The target was an MD-2-related lipid-recognition domain-containing protein from the mayfly Cloeon dipterum. The site comprised a largely hydrophobic stretch of strand and loop, together with a more polar loop bearing an arginine.

Target sequence: MKYFLLLLAVAASVHATEVRPCQQGVKFAEDDVKITNCAVPPCRLRQKSKVGVEIKLKPAENIKSLTTNVFAVVFGVPLPFVGVDGTDACGNIYNADGTTKVGCPLRAGEEYVYKNAFDVLNSYPRIKVDVSWSLSDGSIFNEKVYHCFKIQSRITS

The starting design was a helical minibinder of 87 residues: METAKEMIKEMKELAKEKGLTFFLKQAEIIEKNISEDEDVEELARLFLVILRQVGLFDGNKELHKKYAEEIKEKFGIDIDIDELFSN

The two are predicted to dock like this:
């Protein structure tokens, strides 16, 4: 029996972005990630534009420091998104409803929203790319990754 | 106009001559993953982006501009550096 509920499930996904998890095994709900003007990949990343990213977070452990890592792999070469990659993410952490900046530390079991934006630089090649976005402790050795997603994108003029 | 594979070969040879070992490594990776029908101008723009990053790390902020001249001389592709790095 095919019911009206299947159509409602499809409609509910309109606001969240369809992303793929990385291989770190970090779990997230279907609506954890929202990317400006992108519900279904490939996301169009227009050169000289600014793209917003929101991530719902509910850490499994206390988090004292958080770093944003954003890159695209172009013909096997990782190219970082300048101005966002490697930056402190504690300044991007909001309370659960997204209205109040709370920063680090994040308490285990508490809900937060990460908010950031990136510029699509004119120097970025106009090709299809897979963008990787992660939140980690920023450690050079034995890096702890708290959230990671990948999204098919197309950089355009 | 040369193919993408021909451009990569020339850029690798220049990198070897100039001792740009990190850039050479990147060019080798690109070579393994690129198709022959890739847009040569887009590839040239990509190489200049990587060379700028190498130059900034090594304290040679004009490195990419030198190679833009080499690309123009060898391939006839004139990349507008100001446009490329405009925001």
């Amino acid at each position: 029996m095919k019911y009206f509920l299947l159509l409602l499930a499809v409609a509910a996904s309109v606001h969240a972005t369809e992303v793929r998890p990385c291989q770190q095994g970090v779990k997230f709900a279907e609506d954890d990630v929202k990317i400006t003007n992108c519900a279904v990949p490939p996301c169009r990343l227009r050169q000289k534009s600014k793209v917003g990213v929101e991530i719902k977070l509910k850490p499994a452990e206390n988090i004292k420091s958080l770093t944003t890592n954003v890159f695209a792999v172009v013909f096997g070469v990782p190219l970082p998104f300048v101005g966002v990659d490697g930056t402190d993410a504690c300044g991007n952490i909001y309370n659960a409803d997204g209205t109040t900046k709370v920063g680090c530390p994040l308490r285990a079991g508490e809900e937060y929203v990460y908010k950031n934006a990136f510029d699509v630089l004119n120097s970025y090649p106009r090709i299809k790319v897979d963008v990787s976005w992660s939140l980690s402790d920023g450690s050079i050795f034995n890096e702890k990754v708290y959230h990671c997603f990948k999204i098919q994108s197309r950089i355009t003029s | 106009m040369e193919t993408a594979k021909e451009m990569i070969k020339e850029m690798k040879e220049l990198a070897k001559e100039k001792g740009l070992t990190f850039f050479l490594k990147q060019a080798e990776i690109i070579e393994k993953n690129i198709s022959e029908d890739e847009d040569v101008e887009e590839l040239a723009r990509l190489f200049l982006v990587i060379l700028r990053q190498v130059g900034l790390f090594d304290g040679n902020k004009e490195l990419h501009k030198k190679y833009a001249e080499e690309i123009k001389e060898k391939f006839g592709i004139d990349i507008d550096i100001d446009e490329l790095f405009s925001n």

In the starting model, binder helix 2 and the loop after it lay against target Phe75, Gly76 and Val77. Binder helix 3 and the C-terminal residues met the target loop running from Leu121 to Arg126. All structures and effects reported here came from computational prediction, and real binding may differ. Each variant carried substitutions in the binder and was compared with the reference, meaning the best design up to that point.

Variant 1 combined I30V with Q53M and was predicted to bind far worse than the starting design. Binder Ile30, in helix 2, had rested against target Phe75 and Val77, whereas Gln53, in helix 3, only grazed target Leu79. The variant could not be placed reliably on the target. The shorter valine may have left the hydrophobic contact underfilled, but the two substitutions were not separated.

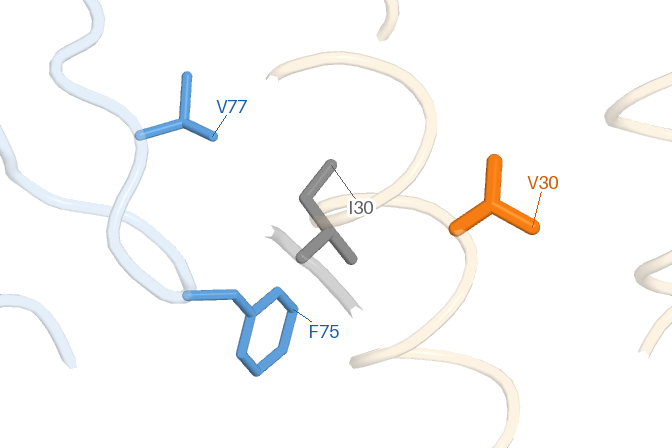
I30V beside target Phe75 and Val77, overlaid on the reference pose, with the old side chain gray, the new one orange and target residues blue. Only one of the repeated predictions is pictured each time, with dashes for its possible hydrogen bonds; the text follows the consensus of the predictions, so the two can differ.

Variant 2, carrying R45K and Q53N in helix 3, was far inferior by the score. Binder Arg45 had formed a hydrogen bond to the backbone of target Asn122, despite lying near the like charge of target Arg126. Both replacements preserved general chemistry while shortening reach, which may have mattered, although no dependable complex was obtained to show it.

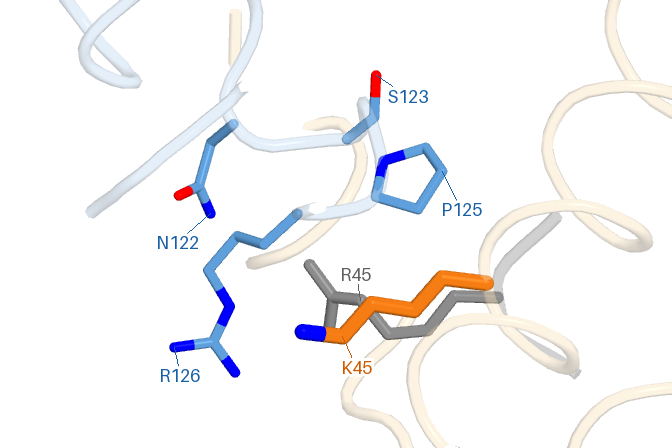
R45K with target Asn122, Ser123, Pro125 and Arg126.

In variant 3, I34V and L84H were predicted to improve binding. Binder Val34, in the loop after helix 2, kept the contact with target Phe75. In helix 5, His84 still lay against target Ser123 and hydrogen-bonded to it, replacing the backbone-to-backbone bond made by leucine. A polar ring plausibly suited this serine, but the interface also shifted more widely. Binder Glu41 gained a salt bridge to target Arg126, and binder Leu43 and Arg45 gained contacts with target Phe75 and Tyr124, respectively. Meanwhile, binder Val49 left target Ser123, and binder Glu83 lost its hydrogen bonding to target Asn122. Neither substitution could be credited alone, and both entered the reference.

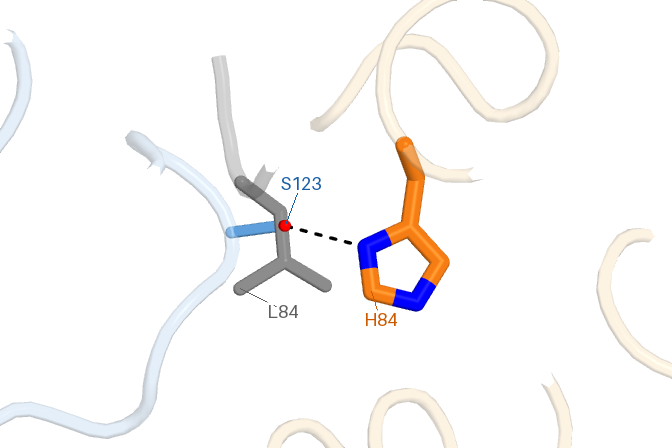
L84H beside target Ser123, with the old binder overlaid on the new pose.

Variant 4 introduced E10Q and R45K, which left predicted binding essentially unchanged. Binder position 10, in helix 1, had no steady contact in either form. Lys45 stayed against target Pro125 and near Arg126, but lacked the arginine's bond to target Asn122 and its contact with Tyr124. The salt bridge from binder Glu41 also disappeared. New packing of binder Leu46 against target Pro125 and Ile127, and of binder Ile50 against target Leu79, may have compensated. Neither substitution was kept.

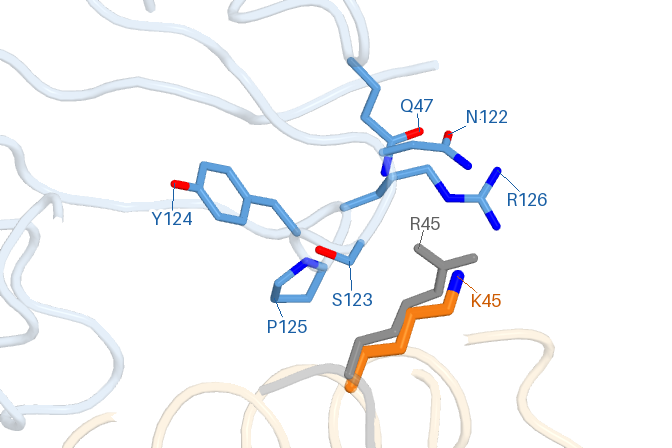
R45K with target Gln47 and the loop from Asn122 to Arg126.

E42K and I79L, in variant 5, were predicted to impair binding severely. Binder Glu42, in helix 3, had formed a salt bridge with target Arg126, bonded to its backbone and touched target Ile127. The binder loop residue Ile79 had contacted target Ser123. No trustworthy arrangement emerged, and repulsion between the new lysine and the target arginine was a plausible cause.

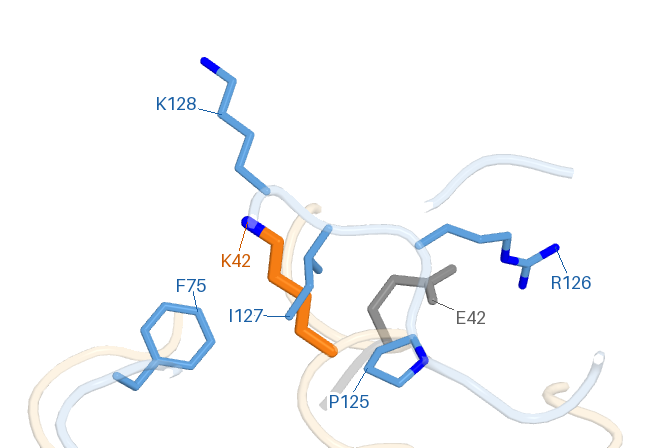
E42K overlaid on the reference pose, with target Phe75, Pro125, Arg126, Ile127 and Lys128.

Variant 6 contained I30L, V34P and L43I and was far inferior by the score. All three original binder residues had touched target Phe75, with Ile30 also reaching target Val77. The variant's position on the target was uncertain. Altered branching may have spoiled the fit around the aromatic ring, or proline may have distorted the binder loop.

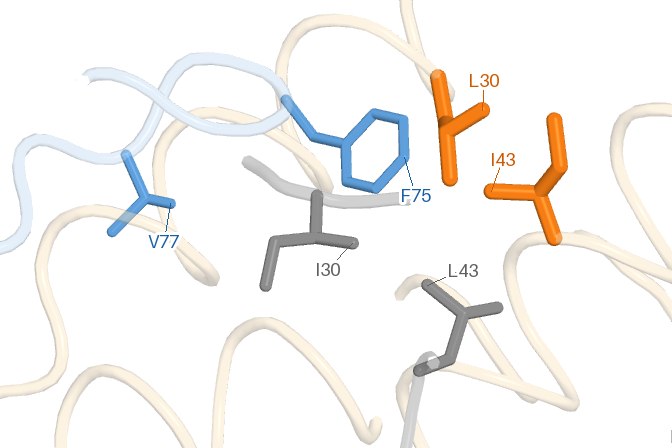
L43I and I30L overlaid on the reference pose, with target Phe75 and Val77.

With Q26Y and E38Y, variant 7 was predicted to bind much worse. Binder Tyr26, in helix 2, retained the contact with target Val77, and Tyr38, in the following loop, retained that with target Phe75. Binder Leu43, however, no longer reached Phe75. The bulky rings may have crowded this region, but the contacts did not explain so large a decline.

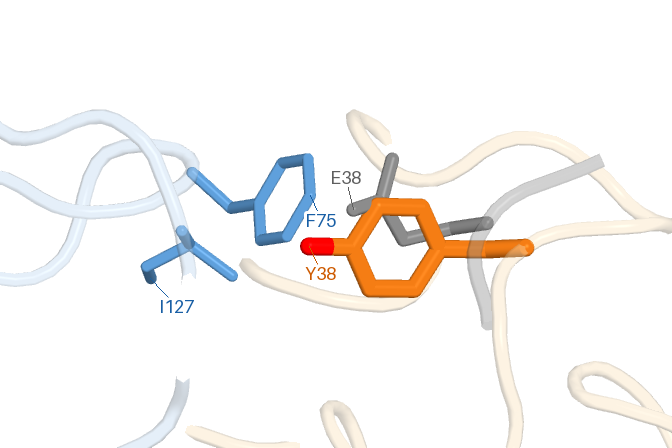
E38Y with target Phe75 and Ile127.

Variant 8 paired E42W with Q53I and was far inferior to the reference by the score. Binder Glu42 had engaged target Arg126, while Gln53 in this reference lay against target Pro80 and bonded to its backbone. The variant had no reliable binding mode. Tryptophan could not supply the salt bridge, nor isoleucine a side-chain hydrogen bond, so either loss might have contributed.

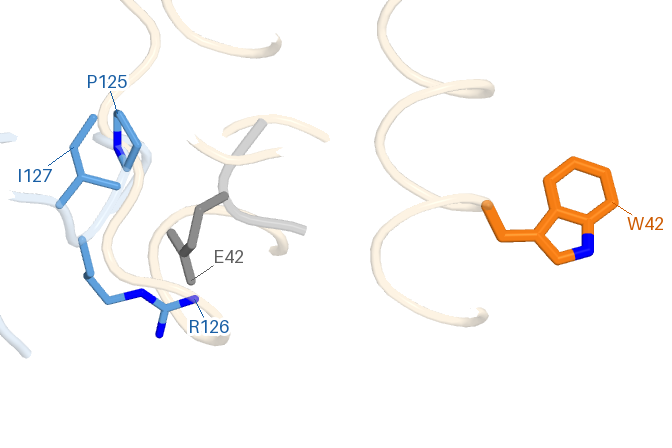
E42W overlaid on the reference pose, with target Pro125, Arg126 and Ile127.

The substitutions of variant 9, E42L and V49I, were predicted to impair binding greatly. Leucine removed the binder's charge at position 42, opposite target Arg126, and isoleucine enlarged a helix 3 residue that had touched target Tyr124. New contacts could not be assigned with confidence. The result suggested that hydrophobic bulk was no replacement for the glutamate, although crowding at position 49 remained possible.

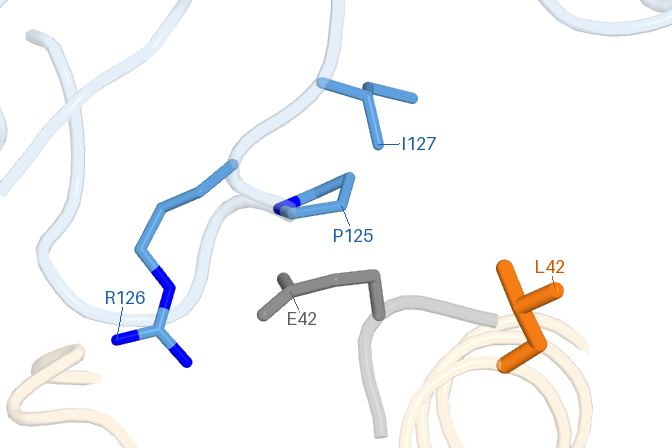
E42L overlaid on the reference pose, with target Pro125, Arg126 and Ile127.

Variant 10, bearing Q26V and H84Q, was predicted to bind far worse. Binder Gln26 had lain against target Val77, and binder His84 had bonded to target Ser123. The modelled complex was too uncertain to interpret. Valine is shorter and less favorable in a helix, while a flexible glutamine might not reproduce the geometry of the histidine ring.

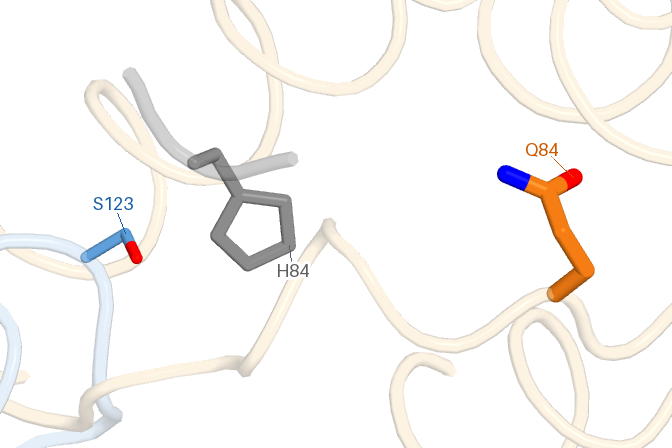
H84Q overlaid on the reference pose, with target Ser123.

V34I, E42R and H84F together made variant 11 far inferior by the score. The first restored the starting residue beside target Phe75. The second set a positive charge opposite target Arg126, and the third removed the ring nitrogens available for bonding to target Ser123. No convincing placement was found, and the loss of polar complementarity seemed the likeliest explanation.

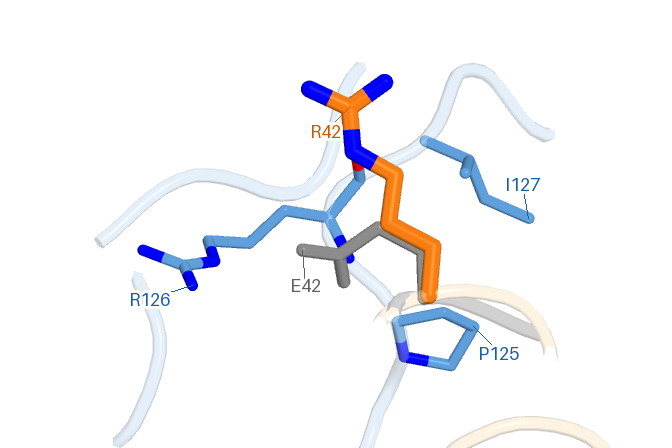
E42R with target Pro125, Arg126 and Ile127.

Variant 12 carried M7A, L63E and N87Q and was superior by the score. Binder positions 7 and 63, in helices 1 and 4, had no persistent target contact before or after. The terminal Gln87, like the asparagine it replaced, only brushed target Val82. The contacts therefore did not account for the gain. All three substitutions were carried forward in the new reference.

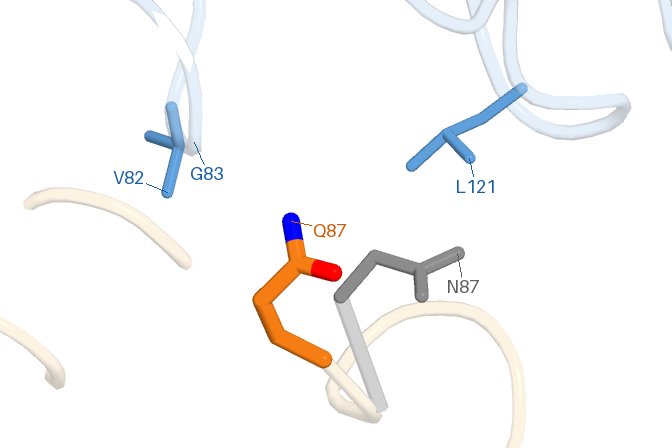
N87Q with target Val82, Gly83 and Leu121.

In variant 13, I30Y and N33I were predicted to impair binding sharply. Both binder positions lay in helix 2 against target Phe75, and Asn33 had also hydrogen-bonded to that residue's backbone. An isoleucine side chain cannot make such a bond, and tyrosine may have been too large for position 30. Without a reliable complex, these explanations remained inferences.

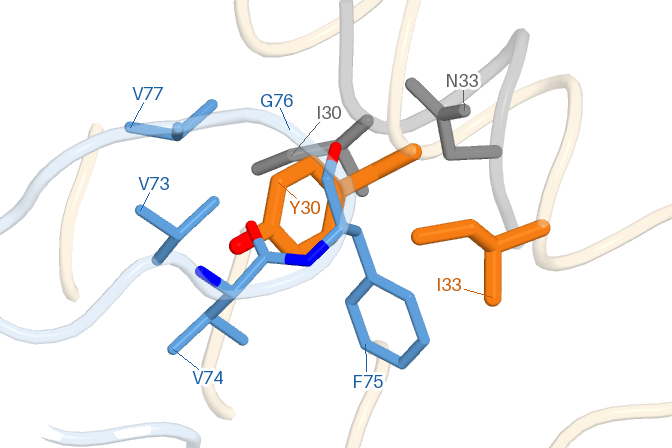
I30Y and N33I overlaid on the reference pose, with target residues Val73 to Val77.

Variant 14, with V34I, R45G and I79Y, was predicted to bind worse. Binder Ile34 kept the contact with target Phe75. Arg45 had bonded to the backbone of target Asn122 and Tyr124 and rested on Pro125, whereas glycine scarcely reached Pro125. Binder Tyr79 lost the isoleucine's contact with target Ser123. Binder Glu41, Glu42 and Leu43 also lost interactions with target Arg126, Ile127 and Phe75, respectively, suggesting a general loosening.

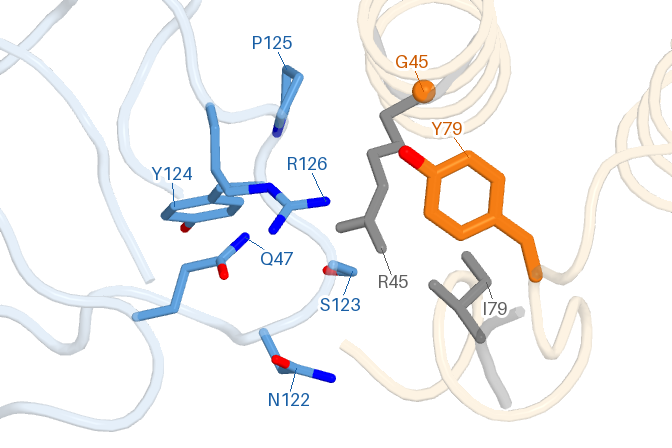
R45G and I79Y with target Gln47 and the loop from Asn122 to Arg126.

F23L and D58S left variant 15 about level with the reference by the score. These binder positions, in helices 2 and 3, made no steady target contact with either the old or the new side chains. Binder Leu56 lost its contact with target Val82, apparently at little cost. The reference was retained.

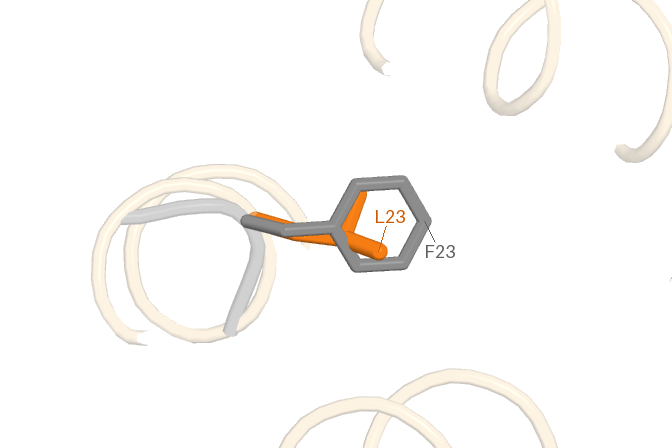
F23L, with no target residue near enough to be drawn.

Variant 16 combined R45K with R52A and was predicted to bind much worse. Binder Lys45 remained against target Pro125 but lacked the bonds to the backbone of target Asn122 and Tyr124. Further along helix 3, Ala52 gave up the arginine's contact with target Val82. Binder Glu41 and Glu42 lost their salt bridges to target Arg126, and binder His84 its bond to target Ser123. Because R45K had been tolerated in variant 4, the decline may have reflected R52A, the combination or the changed background.

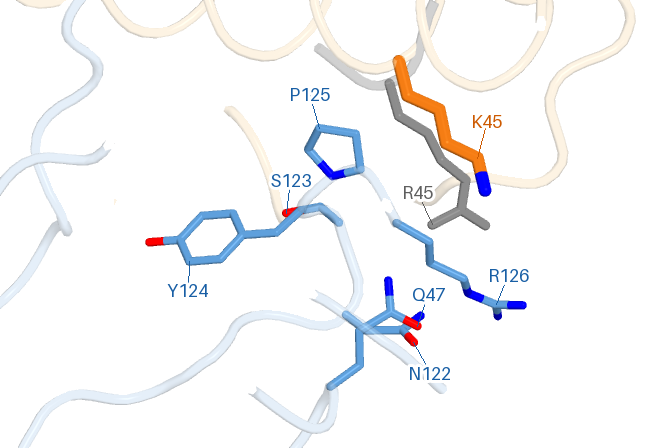
R45K with target Gln47 and the loop from Asn122 to Arg126.

Q53I and V54I, adjacent in helix 3 of variant 17, were predicted to improve binding. Binder Gln53 had hydrogen-bonded to the backbone of target Pro80, whereas Ile53 packed against target Leu79 and Pro80. Binder position 54 had no steady contact in either form. A branched hydrocarbon plausibly suited this nonpolar strand, although an indirect contribution from Ile54 could not be excluded. The result also pointed to E42W as the likelier liability in variant 8. Both substitutions joined the reference.

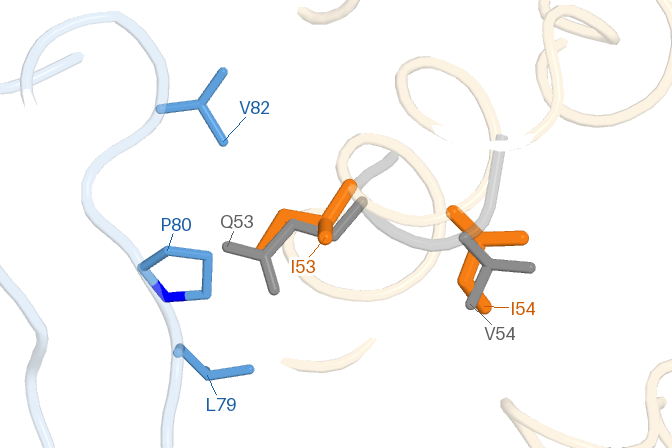
Q53I and V54I with target Leu79, Pro80 and Val82.

Variant 18 introduced Q26P and L43I and was far inferior by the score. Binder Gln26 and Leu43 had contacted target Val77 and Phe75, respectively, and the variant could not be positioned with confidence. Proline may have disrupted helix 2. L43I had also appeared in variant 6, but was never examined alone.

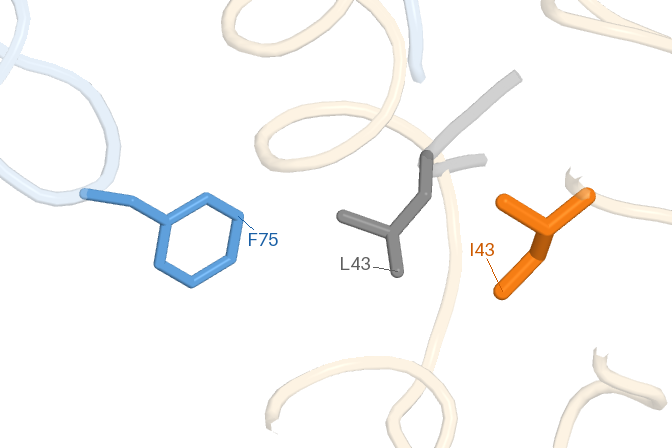
L43I overlaid on the reference pose, with target Phe75.

The best design overall was variant 17, which carried M7A, I34V, Q53I, V54I, L63E, L84H and N87Q and was predicted to bind far better than the starting design, with a confidently modelled interface.

Final sequence: METAKEAIKEMKELAKEKGLTFFLKQAEIIEKNVSEDEDVEELARLFLVILRIIGLFDGNKEEHKKYAEEIKEKFGIDIDIDEHFSQ

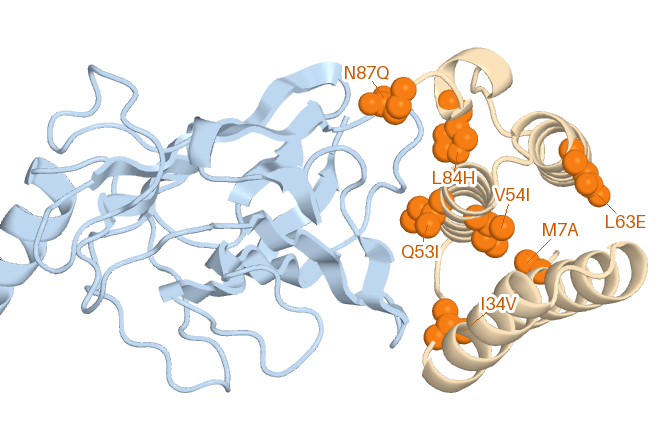
The final complex, with the target pale blue, the binder pale orange and side chains differing from the start shown as orange spheres.

Taken together, the predictions favored a close, mostly aliphatic fit around target Phe75 and Val77. Binder Ile29, Ile30, Val34, Leu43 and Leu46 supplied it, flanked by Gln26 and Glu38, with Asn33 bonding to the target backbone. Binder Ile50 and Ile53 extended the nonpolar surface over target Leu79 and Pro80. Along the target's polar loop, the favored arrangement had acidic residues at binder positions 41 and 42 facing target Arg126, an arginine at 45 reaching the loop backbone, and a histidine at 84 bonding to target Ser123.

The predictions most consistently disfavored replacing binder Glu42, whether with a basic or a hydrophobic residue. They also disfavored variants that altered size or branching at positions 30 and 43, or placed tyrosine or proline in helix 2 and its following loop. Lysine at position 45 was tolerated in only one setting. Since every variant carried multiple substitutions, these preferences remained inferences about individual positions.